# Interface variants of a minibinder against a Streptomycetaceae isomerase

Target, an isomerase from Streptomycetaceae (possibly a single domain of it): MPHITVDYSDVLADTFDRRGFGRALHPLIAQTVEGTPHTCKTQFRRADECVIADGESDIAMVHVQVALLSGRTPEIKEGLSRAVLQLLRSYVGTAPGRALHTSVDVTDLDRGCYSSHTEGPAEPEPRTVGA

Starting minibinder, 70 residues: LEELKKLYADLSALIARMEEIMAKYPSGEYAEKVKEMYRAVVLINILLFIKILKLEIKQREENGEDHHHN

Predicted complex (target, then binder):
Amino acid sequence: MPHITVDYSDVLADTFDRRGFGRALHPLIAQTVEGTPHTCKTQFRRADECVIADGESDIAMVHVQVALLSGRTPEIKEGLSRAVLQLLRSYVGTAPGRALHTSVDVTDLDRGCYSSHTEGPAEPEPRTVGA
Amino acid sequence: LEELKKLYADLSALIARMEEIMAKYPSGEYAEKVKEMYRAVVLINILLFIKILKLEIKQREENGEDHHHN
Repeated sequence: MPHITVDYSDVLADTFDRRGFGRALHPLIAQTVEGTPHTCKTQFRRADECVIADGESDIAMVHVQVALLSGRTPEIKEGLSRAVLQLLRSYVGTAPGRALHTSVDVTDLDRGCYSSHTEGPAEPEPRTVGA
Repeated sequence: LEELKKLYADLSALIARMEEIMAKYPSGEYAEKVKEMYRAVVLINILLFIKILKLEIKQREENGEDHHHN
């Protein structure tokens, strides 16, 4: 059950296609970990203020954390982090005159400690919207 | 495997070229269509990268038992 969080600088709000990124991200994760995209959940959190390096530079940031159920090899997780970073860069956009720092971290969720429940309308359809 | 690596390199070069074009022509109706194509090519190339990675891991596992630790 992948959980993804995306922290991004507020100055990116108008140029970062977050919905496009999330929709592309879920199939990528699913193919990498041989799972299903319907179980991926991505949250976007806007940072009102950032202090980066000495705090004097005009730097925007995006940080993505991908939490996976444990059991994948370090090599697969490192490969995923690189793939997600490249995908992220294609969606963030490039604003002239501002530096951009992007980063991805892939972590494990302990299988024995993870619980979830889904609630909703009766008879959910077998498409990604209902997962 | 080597053919997939060549395709990956070719698509990576195309992506770099598309980035140059998008920097020169950042606005207009064509700019949005080029951006959509660029994202599609990037996604395909990323999926190709993952497939190559998995094939390399599988090939290494089939070729040796000297992988105890590094």

The site lay mainly on the target's helical stretches from Ala24 to Thr32 and from Glu75 to Tyr91, with Asp17 and Glu34 in nearby loops. The binder presented its second helix to this surface. All structures were computed, and every statement about binding is a prediction drawn from a modelled interface, not a measurement. Each candidate was built from, and compared with, the best design so far, termed the template.

## The middle of the second helix

The first candidate carried glutamine in place of Leu53, which had rested against target Glu75 and Ile76. The predicted affinity conferred by this mutation trailed that of the template. Gln53 hydrogen-bonded to the Glu75 backbone but lost the leucine's packing. Binder Ile50 also shifted from target Thr32 to Leu28, and binder Lys54 lost its salt bridge to target Glu34. The hydrogen bond apparently did not repay the loss of a well-fitted nonpolar contact.

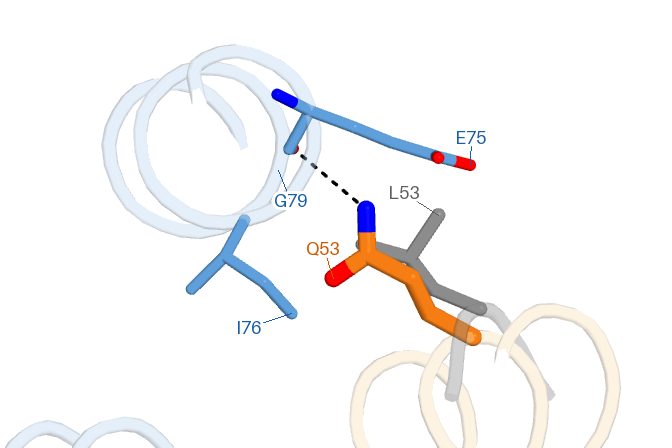
Glutamine (orange) in place of binder Leu53 (gray), with target Glu75, Ile76 and Gly79 in blue. Throughout, dashed lines are the polar contacts of just the one model drawn; the text counts only contacts that most of the models share.

Methionine was introduced in place of Leu47, which only grazed target Leu28 and Gln31. Computed affinity increased relative to the template, and the mutation was carried forward. Met47 lay against Gln31 and formed a backbone hydrogen bond with it. Further contacts appeared between binder Arg39 and the target Tyr91 backbone, binder Ile50 and target Gln31, and binder Lys54 and target Glu34. Methionine probably reached this surface more readily than leucine.

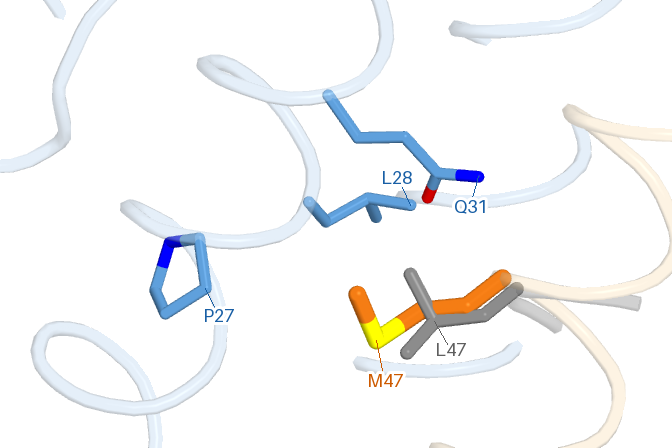
Methionine in place of binder Leu47, with target Pro27, Leu28 and Gln31.

The next candidate had isoleucine in place of Phe49, whose ring covered target Gly79. Predicted affinity was diminished versus the template. Ile49 found no stable contact, and the recently gained Arg39 hydrogen bond and Lys54 packing of the binder disappeared. Because glycine offers no side chain, a large binder residue may be needed to reach it.

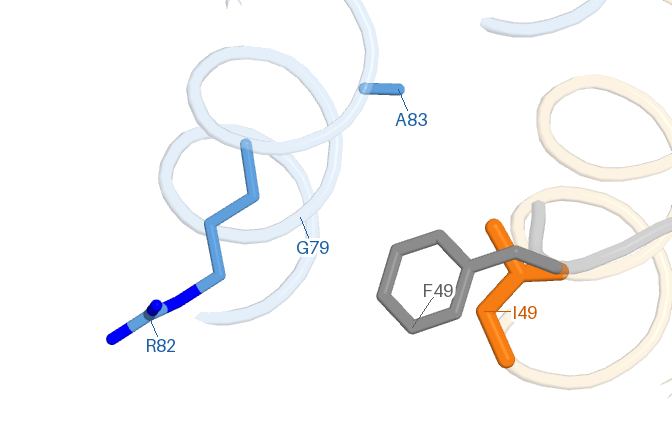
Isoleucine in place of binder Phe49, with target Gly79, Arg82 and Ala83.

## The flanks at target Ser90 and Glu75

One candidate combined lysine in place of Glu19 with tyrosine in place of Lys35. Glu19, on the binder's first helix, had no steady partner, and Lys35, on the second, brushed target Ser90. With both mutations, the modelled complex seemed more loosely bound. Tyr35 hydrogen-bonded to the Ser90 backbone, while Lys19 remained unengaged. Binder Arg39 lost its bond to the target Tyr91 backbone, and binder Val42 its contact with target Gln86. These losses may have outweighed the gain, but neither mutation could be blamed individually.

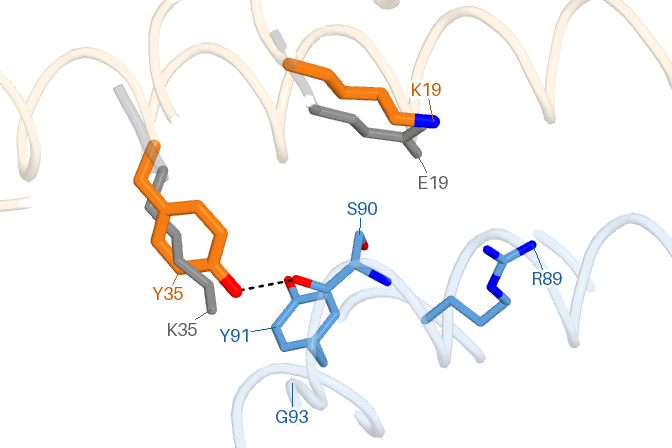
Tyrosine in place of binder Lys35 and lysine in place of binder Glu19, with target Arg89, Ser90, Tyr91 and Gly93.

Tyrosine was tested in place of Leu53, the leucine lying on target Glu75 and Ile76. This variant's predicted affinity fell far below the template's. No reliable binding pose emerged, so its contacts could not be read. The aromatic ring may have been too bulky for the space.

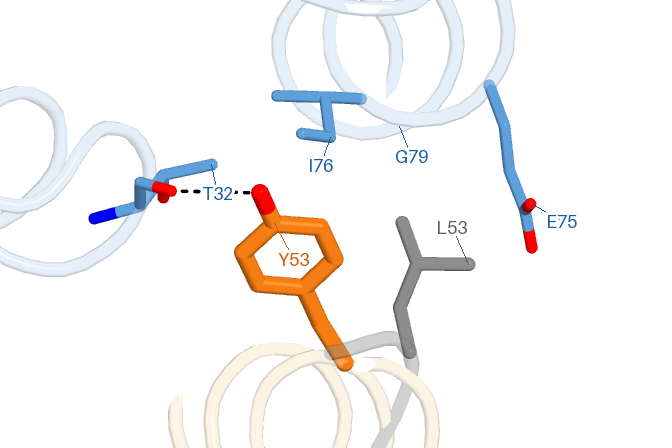
Tyrosine in place of binder Leu53, with target Thr32, Glu75, Ile76 and Gly79.

Asparagine was put in place of Arg60, a second-helix residue salt-bridged to target Glu75. The variant was expected to bind less avidly than the template. Asn60, short and neutral, made no lasting contact, which suggested that the ion pair contributed in this particular template.

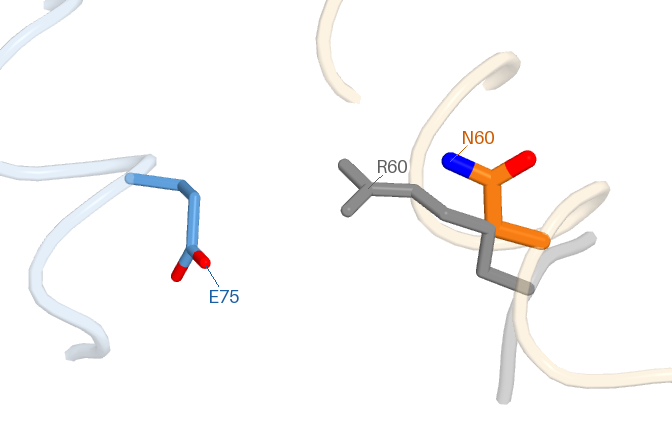
Asparagine in place of binder Arg60, with target Glu75.

Another candidate had aspartate in place of Lys54, which hydrogen-bonded to the backbone of target Gln31 and Thr32 and lay against Glu34 in a salt bridge. The computed affinity conferred by aspartate fell short of the template's. Asp54 kept none of these contacts and set a negative charge near Glu34, so repulsion probably contributed.

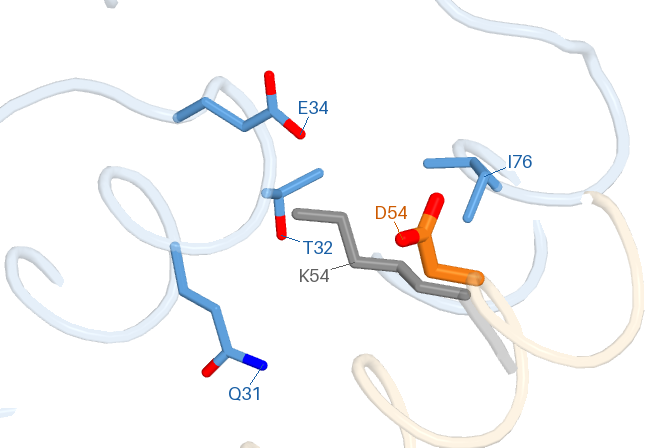
Aspartate in place of binder Lys54, with target Gln31, Thr32, Glu34 and Ile76.

Glutamate was introduced in place of Arg39. This second-helix arginine paired with target Asp17, lay along Ser90 and Tyr91, and hydrogen-bonded to the backbone of both. Predicted affinity decreased sharply from that of the template. Glu39 merely skimmed Ser90. Binder Met47 lost its hold on target Gln31 and binder Lys54 its packing against target Glu34, although binder Phe49 gained contact with target Ala83. A carboxylate cannot replace arginine's hydrogen-bond donors or pair with Asp17, which likely explained the drop.

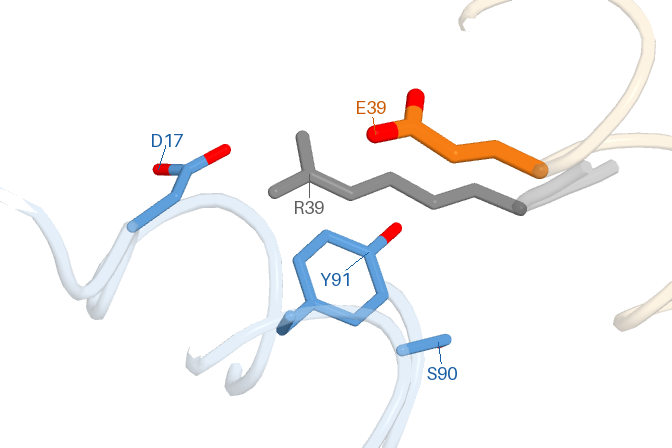
Glutamate in place of binder Arg39, with target Asp17, Ser90 and Tyr91.

Aspartate in place of Arg39 was then combined with phenylalanine in place of Leu53. The arginine had engaged target Asp17, Ser90 and Tyr91, and the leucine Glu75 and Ile76. The modelled complex seemed far more loosely bound, and the binder could not be placed with confidence. The effects were not separated, though each mutation resembled an earlier unfavorable one: an acid at position 39 and an aromatic ring at 53.

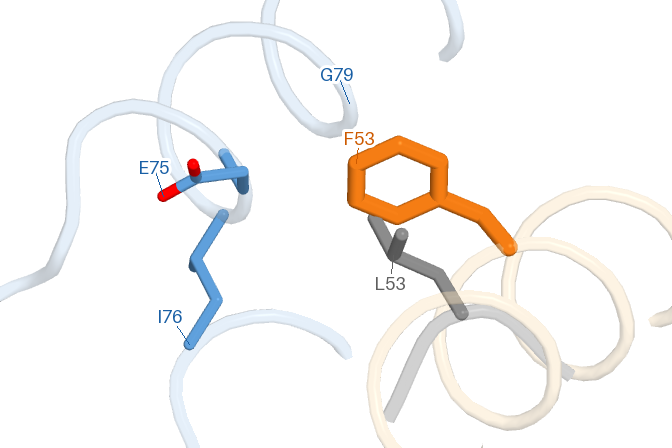
Phenylalanine in place of binder Leu53, with target Glu75, Ile76 and Gly79.

## The face against the target helices

Histidine was tested in place of Met47, which touched target Gln31 and shared a backbone hydrogen bond with it. This variant's predicted affinity rose above the template's, and it became the new template. His47 kept both interactions, added another hydrogen bond to Gln31, and packed against target Pro27 and Leu28. Binder Glu19 also formed a salt bridge with target Arg89. The imidazole ring, both flat and polar, plausibly suited a patch where nonpolar side chains adjoined an amide.

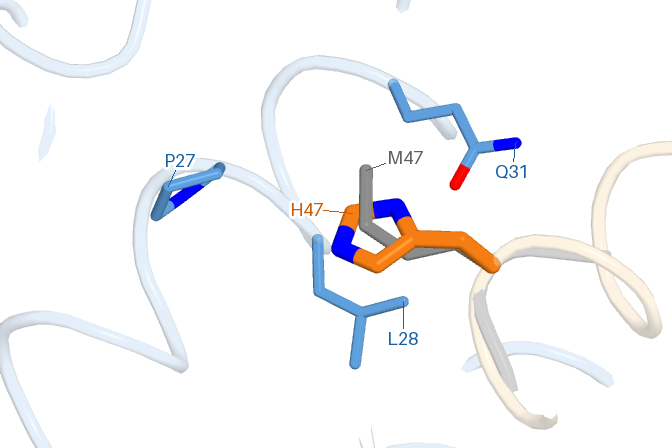
Histidine in place of binder Met47, with target Pro27, Leu28 and Gln31.

One helical turn away, phenylalanine was put in place of Leu43, which lightly touched target Ala24 and Leu87. The variant was expected to bind about as well as the template and was not retained. Phe43 settled against Ala24, but the bridge from binder Glu19 to target Arg89 was lost. The changes may have cancelled, or both may have mattered little.

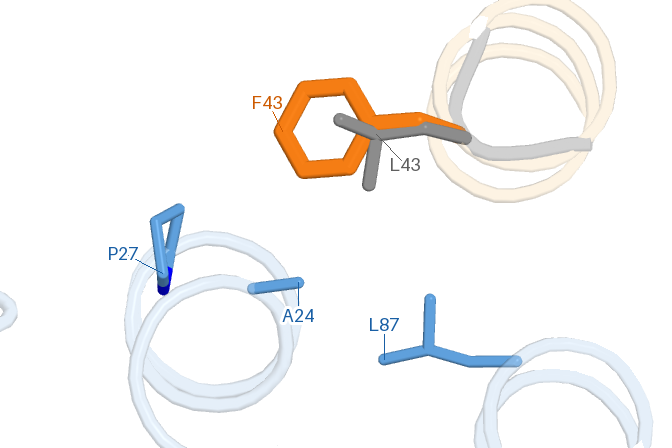
Phenylalanine in place of binder Leu43, with target Ala24, Pro27 and Leu87.

The next candidate carried glutamine in place of Ile50, which sat among target Gln31, Thr32 and Ala83. The predicted affinity conferred by glutamine lagged far behind the template's. No dependable pose was obtained. Ile50 spanned both target helices, and burying a polar amide there was probably costly.

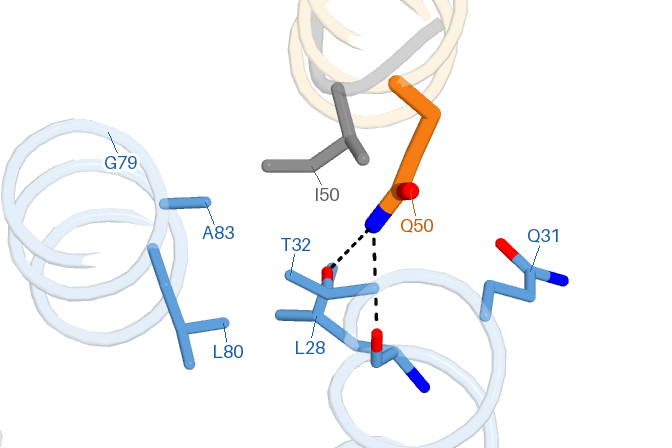
Glutamine in place of binder Ile50, with target Leu28, Gln31, Thr32, Gly79, Leu80 and Ala83.

Lysine was introduced in place of Leu53, still seated on target Glu75 and Ile76. With the template as reference, computed affinity decreased greatly. Lys53 formed a salt bridge with target Glu78 and touched Gly79, but approached the positive Arg82. Binder His47 lost its contact with target Pro27 and its backbone bond to Gln31, and binder Ile50 also parted from Gln31. Lost packing and repulsion likely outweighed the new ion pair.

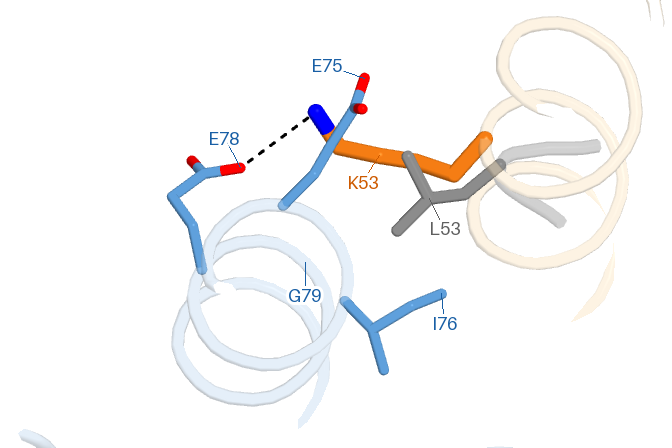
Lysine in place of binder Leu53, with target Glu75, Ile76, Glu78 and Gly79.

## The rim at target Glu34 and Glu75

Asparagine in place of Tyr8 was combined with glutamine in place of Lys54. Tyr8, on the first helix, made no persistent target contact, whereas Lys54 bonded to the backbone of target Gln31 and Thr32, leaned on Thr32 and paired with Glu34. Predicted affinity improved over the template, and both mutations were carried forward. Asn8 remained unengaged, and Gln54 kept only the Gln31 backbone bond. The contacts did not explain the gain, and neither mutation could be credited alone.

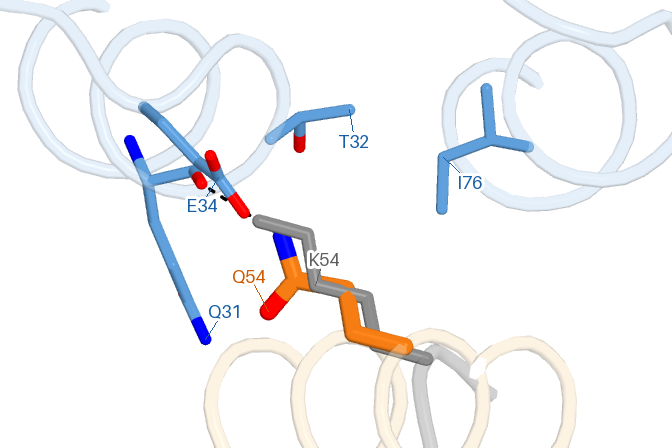
Glutamine in place of binder Lys54, with target Gln31, Thr32, Glu34 and Ile76.

Asparagine in place of Arg60 was examined again in this template, where the arginine still paired with target Glu75. The modelled complex seemed about as tightly bound, and the template was kept. Asn60 had no steady partner, and binder Leu53 lost contact with Glu75. The value of the salt bridge thus appeared to depend on the surrounding sequence.

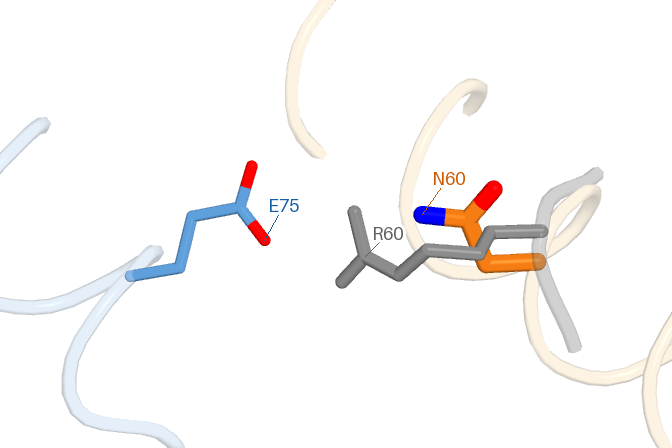
Asparagine in place of binder Arg60, with target Glu75.

Leucine was put in place of Gln54, which hydrogen-bonded to the target Gln31 backbone. This variant's predicted affinity roughly matched that of the template, which stayed unchanged. Leu54 made only glancing contact with target Gln31, Thr32 and Ile76, and binder Leu53 slipped off Ile76. The hydrogen bond at position 54 therefore seemed dispensable.

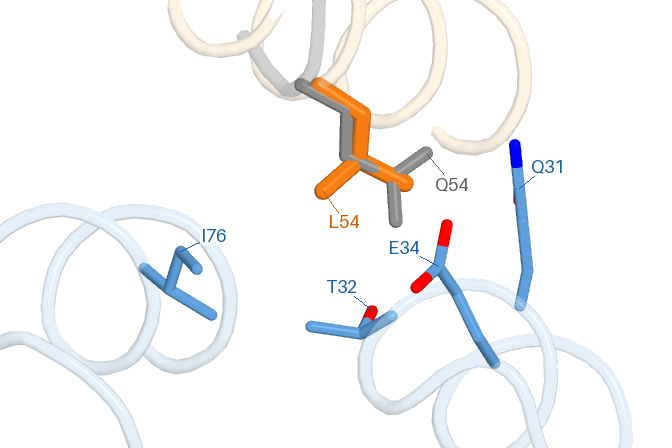
Leucine in place of binder Gln54, with target Gln31, Thr32, Glu34 and Ile76.

## The whole interface

The best design carried asparagine in place of Tyr8, histidine in place of Leu47 and glutamine in place of Lys54. Its predicted binding ranked far above that of the start, and its interface was modelled with confidence.

Final sequence: LEELKKLNADLSALIARMEEIMAKYPSGEYAEKVKEMYRAVVLINIHLFIKILQLEIKQREENGEDHHHN

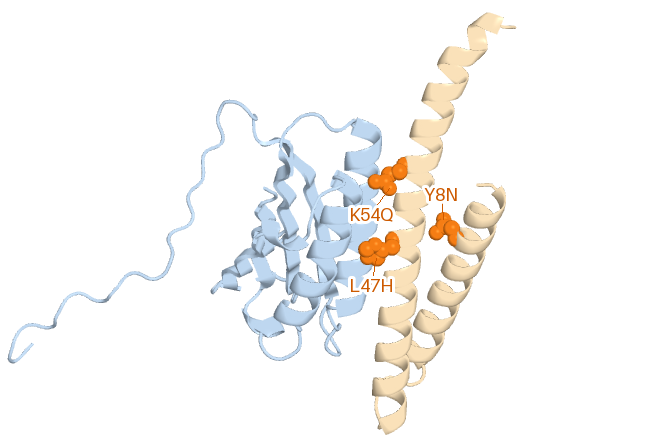
The final complex, with the target pale blue, the binder pale orange and side chains differing from the start as orange spheres.

The predictions favored a binder helix with a nonpolar core: phenylalanine at 49 over target Gly79, isoleucine at 50 between the target helices, and leucine at 53 against target Glu75 and Ile76. They also favored arginine at 39, beside target Ser90 and Tyr91, and histidine at 47 for combined packing and hydrogen bonding around target Gln31. Binder Tyr38, Val42, Ile46 and Ile57 supplied further packing but were never varied, and the pairing of binder Glu19 with target Arg89 was not tested alone.

The binder's rim was more permissive, accepting leucine or phenylalanine at 43, glutamine or leucine at 54 and, in one template only, asparagine at 60. The predictions disfavored acids at 39 or 54, the smaller isoleucine at 49, a polar amide at 50, and polar, positively charged or aromatic replacements at 53.